# Designing a minibinder against GreA

The target is GreA, a transcription elongation factor from Pseudomonas.

Target sequence: MTTDTQVLIIPVIVQPAEGATEQNKVKVSGTAKAGAVVTIAKAGDHNHWFLKVVAAAADGRWAGTFGEDLPQGVHKIQAQQMLNGVVSPWSSVRTFKVD

Starting minibinder, 94 residues: QNQSSSALSEQLIKNGVSLLKDIVEGGLKNGKSEENVKDNVETSLEALKDALGDEEAFENLLKSIGFDYSKYKDEEDVEKLVDDIVEKFKKEAQ

Backbone model:
């Protein structure tokens, strides 16, 4: 073990699927460490977050619905998790379209 | 096996309280409308209830921030609970 175990793995975005078409209000889901707080934010502008949720204690699943409508068109998001003050890197960009 | 691990439950409750505070305080600081913040709180309460997987743990979370869930269930007014939570953390932000 040569690496620091403080680094959390990147959370996984499951929904929306890459390239999916969604309606407002957008539903998101994925996985993370059990009990972690997941932030879903605008790619490239992470202070612009859309939703904060917690991953389930039993299996690390998280889900929620954005609290605002997004303009019609293409949107890009990333997710990051935090557990006990330790933050993960931001996920790869997830791209989807809102009709 | 169905150990309601007090360490994990306690940690999830603490993170849940932190989450609710961050949604309200951080959301308003970043220019979100109060309506948007309330929608996010409602979504997060549903997620926390599901994430805890135990209604008693959810009730304990609310109790830790000063809310008696049974009062709201009797009134069947989830919107009032959301309003009260937002008002609590809005006041704590200033």
């Amino acid at each position: 073990m040569t690496t620091d175990t403080q680094v959390l793995i990147i959370p996984v975005i499951v929904q929306p699927a890459e390239g999916a078409t969604e309606q407002n209000k957008v539903k998101v889901s994925g996985t993370a460490k059990a009990g972690a707080v997941v932030t879903i934010a605008k790619a490239g502008d992470h202070n612009h977050w859309f939703l904060k949720v917690v991953a389930a204690a039993a299996d690390g699943r998280w889900a929620g619905t954005f609290g605002e409508d997004l303009p019609q068109g293409v949107h890009k998001i990333q997710a990051q998790q935090m557990l006990n003050g330790v933050v993960s890197p931001w996920s790869s960009v997830r791209t989807f379209k809102v009709d | 096996q169905n150990q309601s691990s007090s360490a994990l439950s306690e940690q999830l409750i603490k993170n849940g309280v932190s989450l609710l505070k961050d949604i309200v305080e951080g959301g308003l600081k970043n220019g979100k409308s109060e309506e948007n913040v309330k929608d996010n709180v409602e979504t997060s309460l549903e997620a926390l209830k599901d994430a805890l997987g135990d209604e008693e743990a959810f009730e304990n979370l609310l109790k830790s921030i000063g809310f008696d869930y049974s009062k709201y269930k009797d009134e069947e007014d989830v919107e009032k609970l959301v309003d009260d939570i937002v008002e609590k953390f809005k006041k704590e932000a200033q």

The site spans several strands and their neighbouring loops. It centres on the target's largely nonpolar stretch from Trp49 to Ala57, flanked by Gly35 and Val37 on one side and Gly67 and Glu68 on the other. The binder meets it with helices 1 and 2 and the loop between them.

All structures and binding changes here are computed, and none is confirmed by measurement. Each round mutates the running best, which is replaced only by a variant predicted to bind better.

## Round 1

Problem: Does L48K leave the binder's affinity intact?

Solution: No, predicted affinity drops sharply. The binder's Leu48, in helix 2, rests against the target's Val54, whereas the lysine variant has no reliable bound structure. Placing a charge against this nonpolar surface is probably costly.

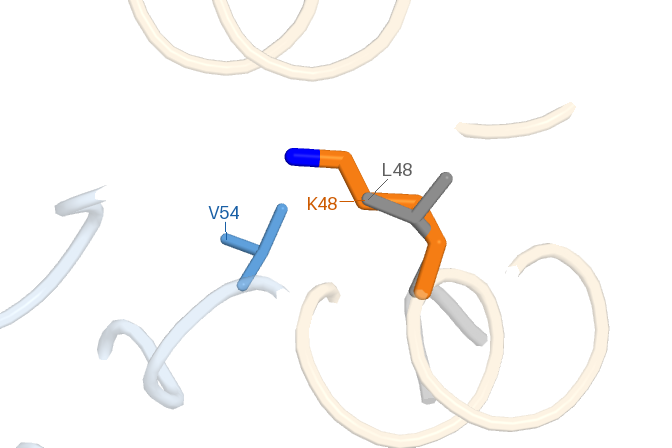
L48K beside the target's Val54, with the old side chain gray, the new one orange and the target blue. Here and below, any dashes link polar atoms that lie close in one sampled model; the text goes by what most predictions agree on, which may be fewer bonds.

## Round 2

Problem: Is binding enhanced by A51M?

Solution: No, it is predicted to diminish. The binder's Ala51, in helix 2, also touches the target's Val54. With methionine, the binder's placement becomes uncertain, perhaps because the longer side chain lacks room.

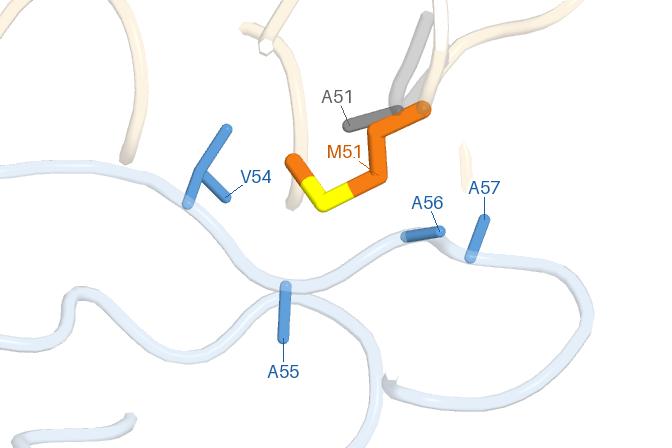
A51M, laid onto the earlier design's pose, near the target's Val54 to Ala57.

## Round 3

Problem: The N30L variant and the running best bind about equally. True or false?

Solution: False; the variant is predicted to bind better, and N30L is kept. In helix 1, the binder's Asn30 hydrogen-bonds to the backbone of the target's Asn47; leucine instead lies against the target's Trp49. Covering that aromatic ring seems to outweigh losing the bond, along with the binder's Lys32 salt bridge and Ala51 contact.

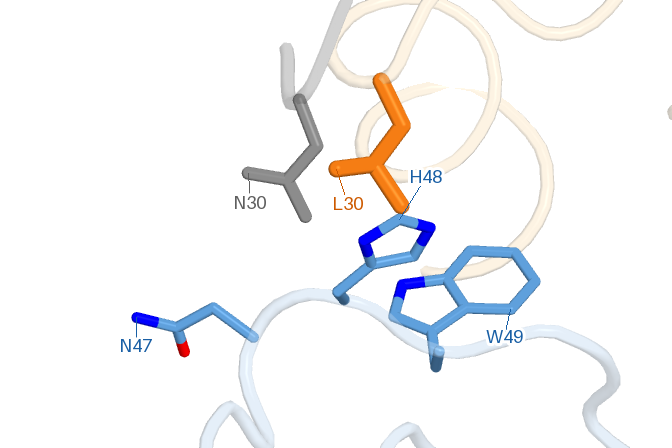
N30L beside the target's Asn47, His48 and Trp49.

## Round 4

Problem: Do Q11R, L12F, L19I and K32R together weaken the interaction?

Solution: Yes, they weaken the modelled interaction. The three helix 1 positions keep their target partners: Asn84 for Arg11, Gly35 for Phe12, and Val37 and Lys52 for Ile19. In the binder's loop, Arg32 still holds the target's Trp49 and adds a salt bridge to its Glu68. These contacts do not explain the decline, and no single mutation can be blamed.

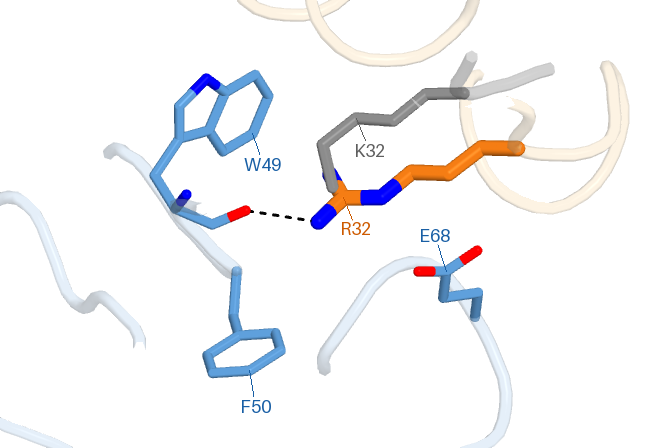
K32R near the target's Trp49, Phe50 and Glu68.

## Round 5

Problem: Could D39N weaken the interaction?

Solution: Unlikely; it is expected to strengthen it, and is carried forward. The binder's Asp39, in helix 2, has no stable partner at this stage. Asparagine meets the target's Gly67 and hydrogen-bonds to its backbone, plausibly because an amide can donate a bond where a carboxylate cannot. The binder's Asp22 also gains a salt bridge to the target's Lys52.

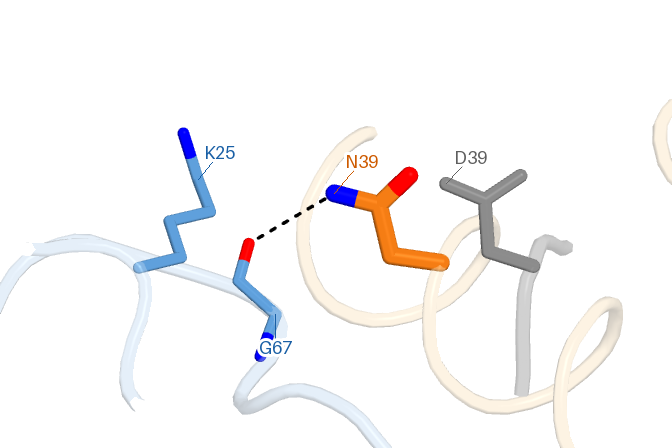
D39N with the target's Lys25 and Gly67.

## Round 6

Problem: Does N36D leave affinity intact?

Solution: No, computed affinity actually increases, so N36D stays. The binder's Asn36, in helix 2, touches the target's Gly67 and hydrogen-bonds to its Glu68. Aspartate touches both, but loses the bond and brings two negative charges together. That would normally be unfavorable, so the contacts leave the gain unexplained.

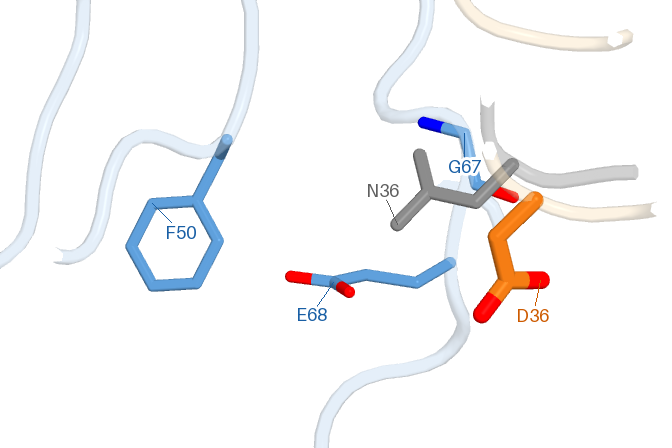
N36D near the target's Phe50, Gly67 and Glu68.

## Round 7

Problem: Is binding enhanced by L19Y?

Solution: No, predicted binding is greatly diminished. The binder's Leu19, in helix 1, fits against the target's Val37, Lys52 and Val53. Tyrosine yields no convincing complex, suggesting that its large ring and hydroxyl cannot be accommodated there.

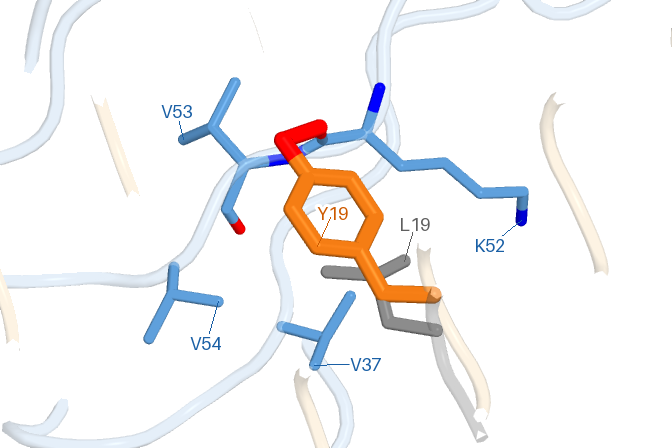
L19Y among the target's Val37, Lys52, Val53 and Val54.

## Round 8

Problem: The K32Y variant and the running best bind about equally. True or false?

Solution: False; the variant is predicted to bind far worse. The binder's loop residue Lys32 lies along the target's Trp49 and hydrogen-bonds to its backbone. The tyrosine variant cannot be placed reliably. A rigid ring may be unable to mimic lysine's flexible stem and charged tip.

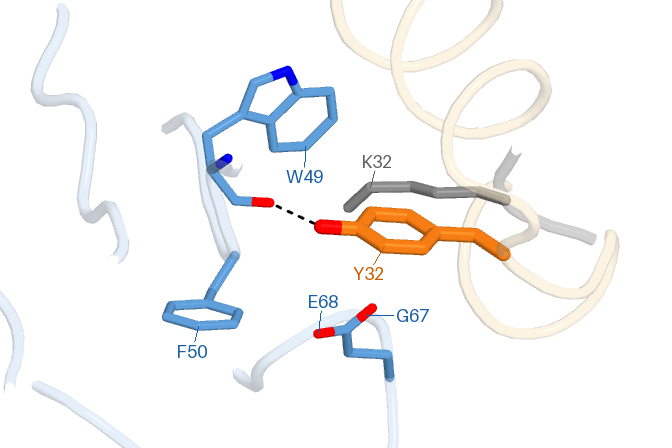
K32Y beside the target's Trp49, Phe50, Gly67 and Glu68.

## Round 9

Problem: Does A51F weaken the interaction?

Solution: Yes, the computed interaction weakens. The binder's Ala51 now touches the target's Val54 and Ala56 and shares a backbone-to-backbone hydrogen bond with its Ala57. Phenylalanine reaches the target's Ala34, Gly35, Ala56 and Ala57 but loses that bond. Elsewhere in the binder, Asn40 gains a hydrogen bond and Leu12 loses a contact. The ring may hold the two backbones apart.

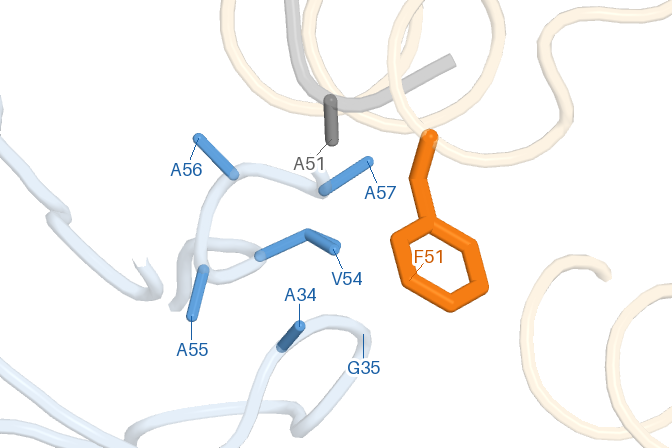
A51F with the target's Ala34, Gly35 and Val54 to Ala57.

## Round 10

Problem: Could L12I, D22A and S44A together weaken the interaction?

Solution: Unlikely; they are predicted to strengthen it, and all are kept. In helix 1, the binder's Ile12 retains leucine's contact with the target's Gly35 and adds its Ala57. The alanines give up a salt bridge (Asp22, helix 1) and a backbone hydrogen bond (Ser44, helix 2) to the target's Lys52, and only graze the surface. The binder's Leu19 and Ala51 also shed contacts. Better packing or fewer buried polar groups may compensate, but the contributions cannot be separated.

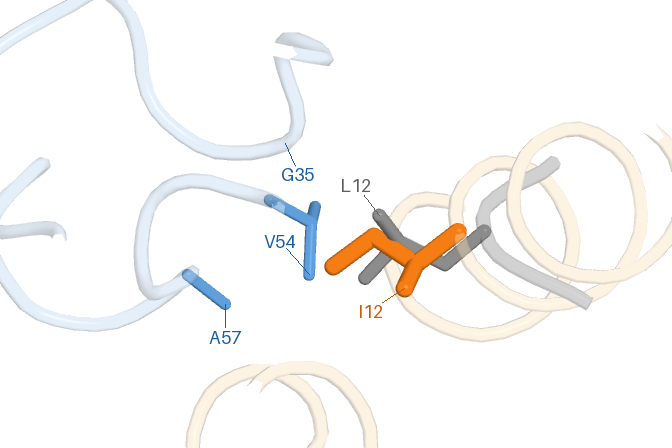
L12I near the target's Gly35, Val54 and Ala57.

## Round 11

Problem: Do L19A, E35K, L48A and L62I leave affinity intact?

Solution: No, predicted affinity actually rises, and all four join the running best. The binder's Ala19 touches the target's Val37 instead of its Lys52 and Val53, while Ala48 lets go of the target's Val54. Binder positions 35 (helix 2) and 62 (helix 3) make no lasting contact before or after.

Meanwhile, the binder's Ile12 reaches the target's Val54, and the binder's Asn15 engages the target's Gly35 backbone and Val37. Smaller side chains may let helix 1 settle closer, though no mutation is tested alone.

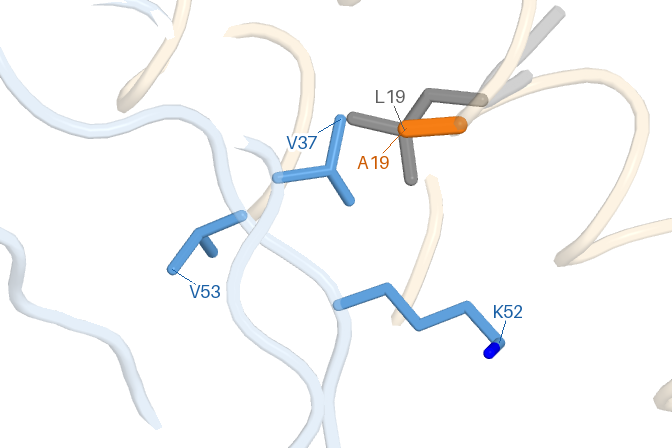
L19A beside the target's Val37, Lys52 and Val53.

## Round 12

Problem: Is binding enhanced by A51M in this new background?

Solution: No, modelled binding falls steeply. The binder's Ala51 touches the target's Ala56 and shares a backbone hydrogen bond with its Ala57. Methionine again gives no dependable complex, consistent with a tight space here.

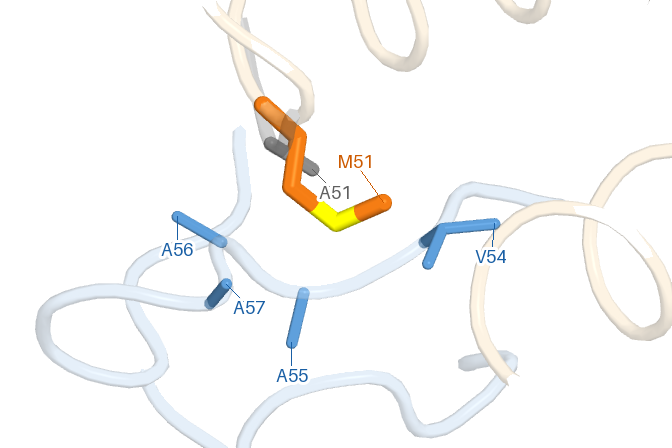
A51M near the target's Val54, Ala55, Ala56 and Ala57.

## Round 13

Problem: The D36Y variant and the running best bind about equally. True or false?

Solution: False; predicted binding is much worse. Tyrosine removes the like charge beside the target's Glu68 and touches both that residue and its Trp49. However, the binder's Lys32 loses its packing and salt bridge with those same partners. The ring may be displacing a more useful neighbour.

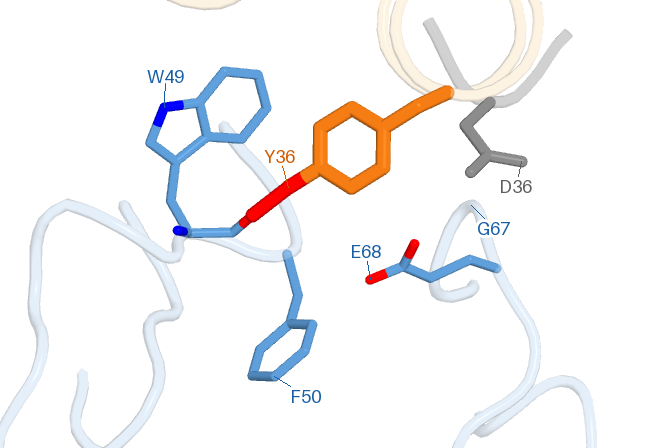
D36Y with the target's Trp49, Phe50, Gly67 and Glu68.

## Round 14

Problem: Do Q1Y, N40Q and A44L together weaken the interaction?

Solution: Yes, they are predicted to weaken it severely. Binder position 1 remains without a steady partner. In helix 2, Gln40 keeps asparagine's contacts with the target's Trp49 and Phe50 backbone, and Leu44 presses on the target's Val53, which alanine only brushes. The binder's Ile12, Asn15 and Asn39 all lose interactions. Added bulk may lift the helices, but the responsible mutation is unclear.

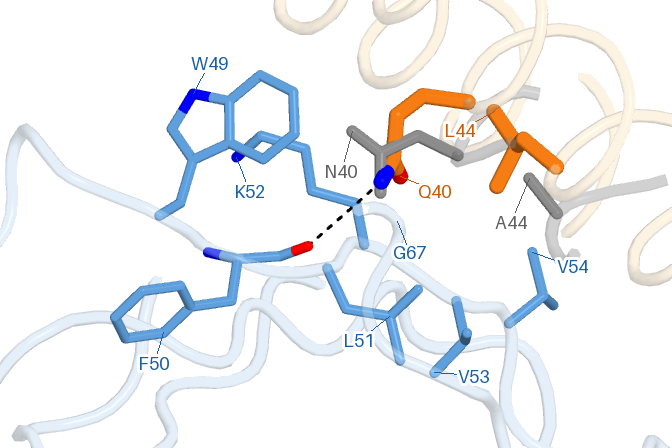
N40Q and A44L along the target's Trp49 to Val54 and Gly67.

## Round 15

Problem: Could N39Q weaken the interaction?

Solution: Yes, weaker binding is expected. Glutamine still touches the target's Gly67 but loses asparagine's hydrogen bond to that backbone, and the binder's Lys32 loses its salt bridge to the target's Glu68. The extra methylene probably carries the amide out of position.

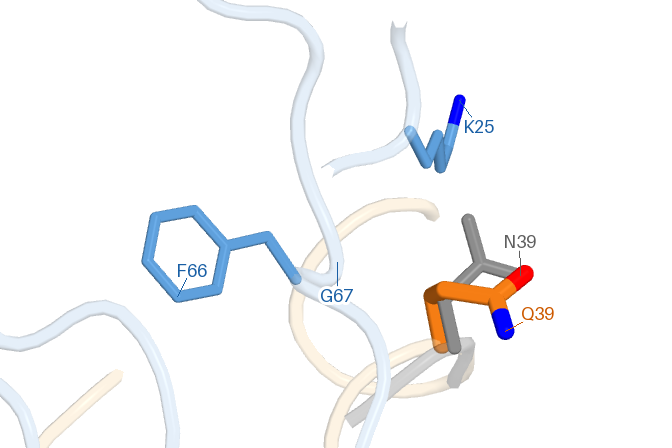
N39Q near the target's Lys25, Phe66 and Gly67.

## Round 16

Problem: Does N15W leave affinity intact?

Solution: No, computed affinity drops greatly. The binder's Asn15, in helix 1, hydrogen-bonds to the target's Gly35 backbone and rests on its Val37. No trustworthy bound arrangement emerges with tryptophan, which is probably too large to reproduce that fit.

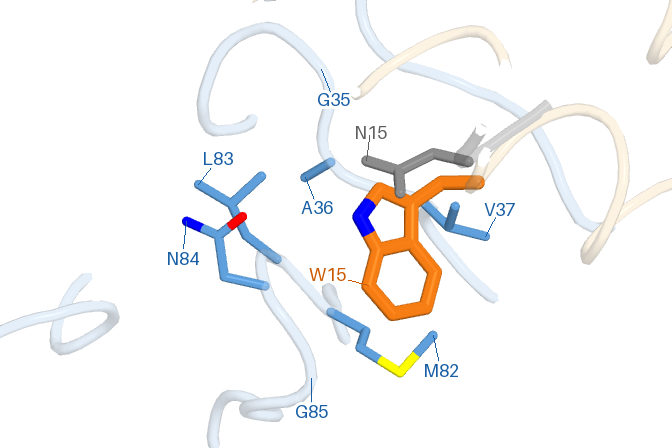
N15W beside the target's Gly35 to Val37 and Met82 to Gly85.

## Round 17

Problem: Is binding enhanced by G26L, K32F and N39S together?

Solution: No, it is predicted to diminish sharply. Beforehand, the binder's Gly26 (helix 1) skims the target's Trp49, while its Lys32 and Asn39 hold the target's Trp49, Glu68 and Gly67. The variant has no credible placement. Another ring at position 32 echoes round 8, but the other mutations could also contribute.

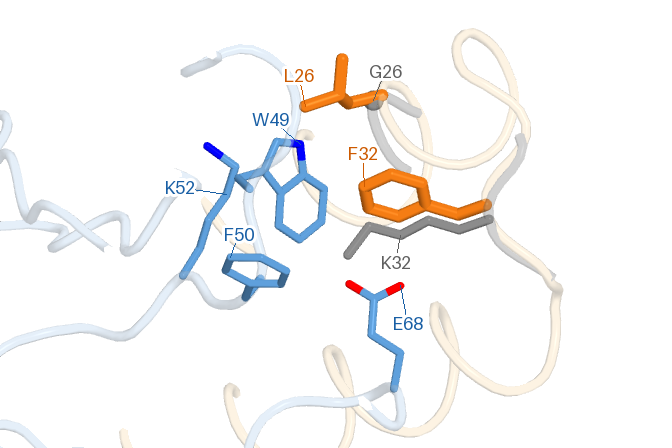
K32F and G26L, laid onto the earlier design's pose, near the target's Trp49, Phe50, Lys52 and Glu68.

## Round 18

Problem: The I23L variant and the running best bind about equally. True or false?

Solution: True, predicted binding is about equal, so the binder keeps Ile23. Both isomers reach from helix 1 to the target's Trp49 and Lys52, suggesting that branching matters little here. The binder's Asn40 trades the target's Trp49 and Phe50 for a hydrogen bond to its Gly67 backbone.

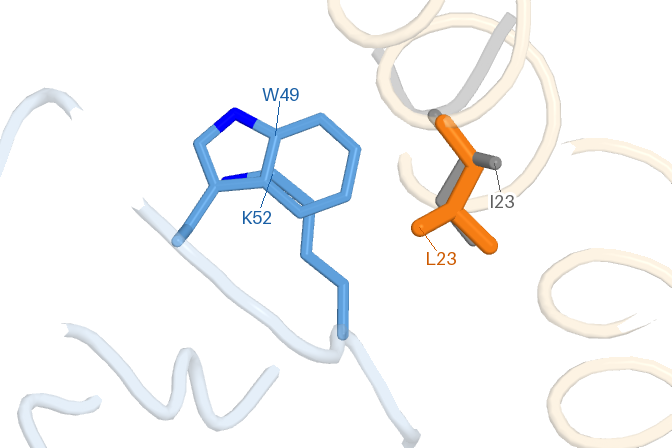
I23L beside the target's Trp49 and Lys52.

## The final design

The overall best comes from round 11 and carries L12I, L19A, D22A, N30L, E35K, N36D, D39N, S44A, L48A and L62I. It is predicted to bind far better than the start, with a confidently modelled interface.

Final sequence: QNQSSSALSEQIIKNGVSALKAIVEGGLKLGKSEKDVKNNVETALEAAKDALGDEEAFENLIKSIGFDYSKYKDEEDVEKLVDDIVEKFKKEAQ

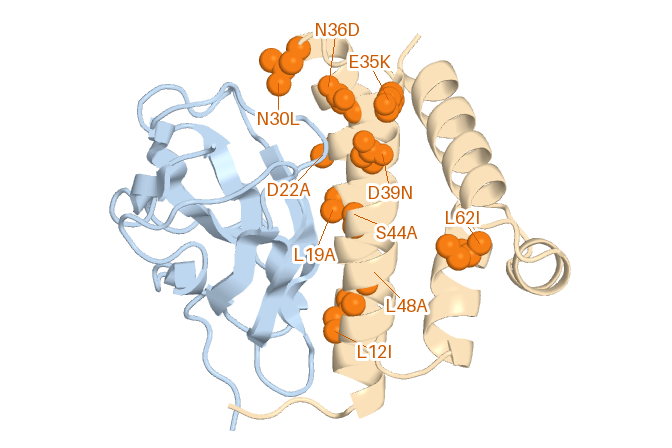
The final complex, with the target pale blue, the binder pale orange and side chains that differ from the start as orange spheres.

## What this target wants

The predictions favor aliphatic side chains at binder positions 23 and 30, against the target's Trp49. The binder's Leu8 and Ile12 supply further nonpolar packing around the target's Ala57.

They also favor polar groups that reach the target's backbone: the binder's Asn15, Asn39, Asn40 and Thr43 bond to the target's Gly35, Gly67, Phe50 and Thr65, respectively. The binder's flexible Lys32 links the target's Trp49 and Glu68. Aspartate is preferred at binder position 36, for unclear reasons.

Small residues suit the remaining close approaches. Alanine does best at binder position 51, and alanines at 19, 22, 44 and 48 are favored as parts of combinations. The predictions argue against aromatic rings at 15, 19, 32 and 36, bulk at 51, lysine at 48 and a longer amide at 39.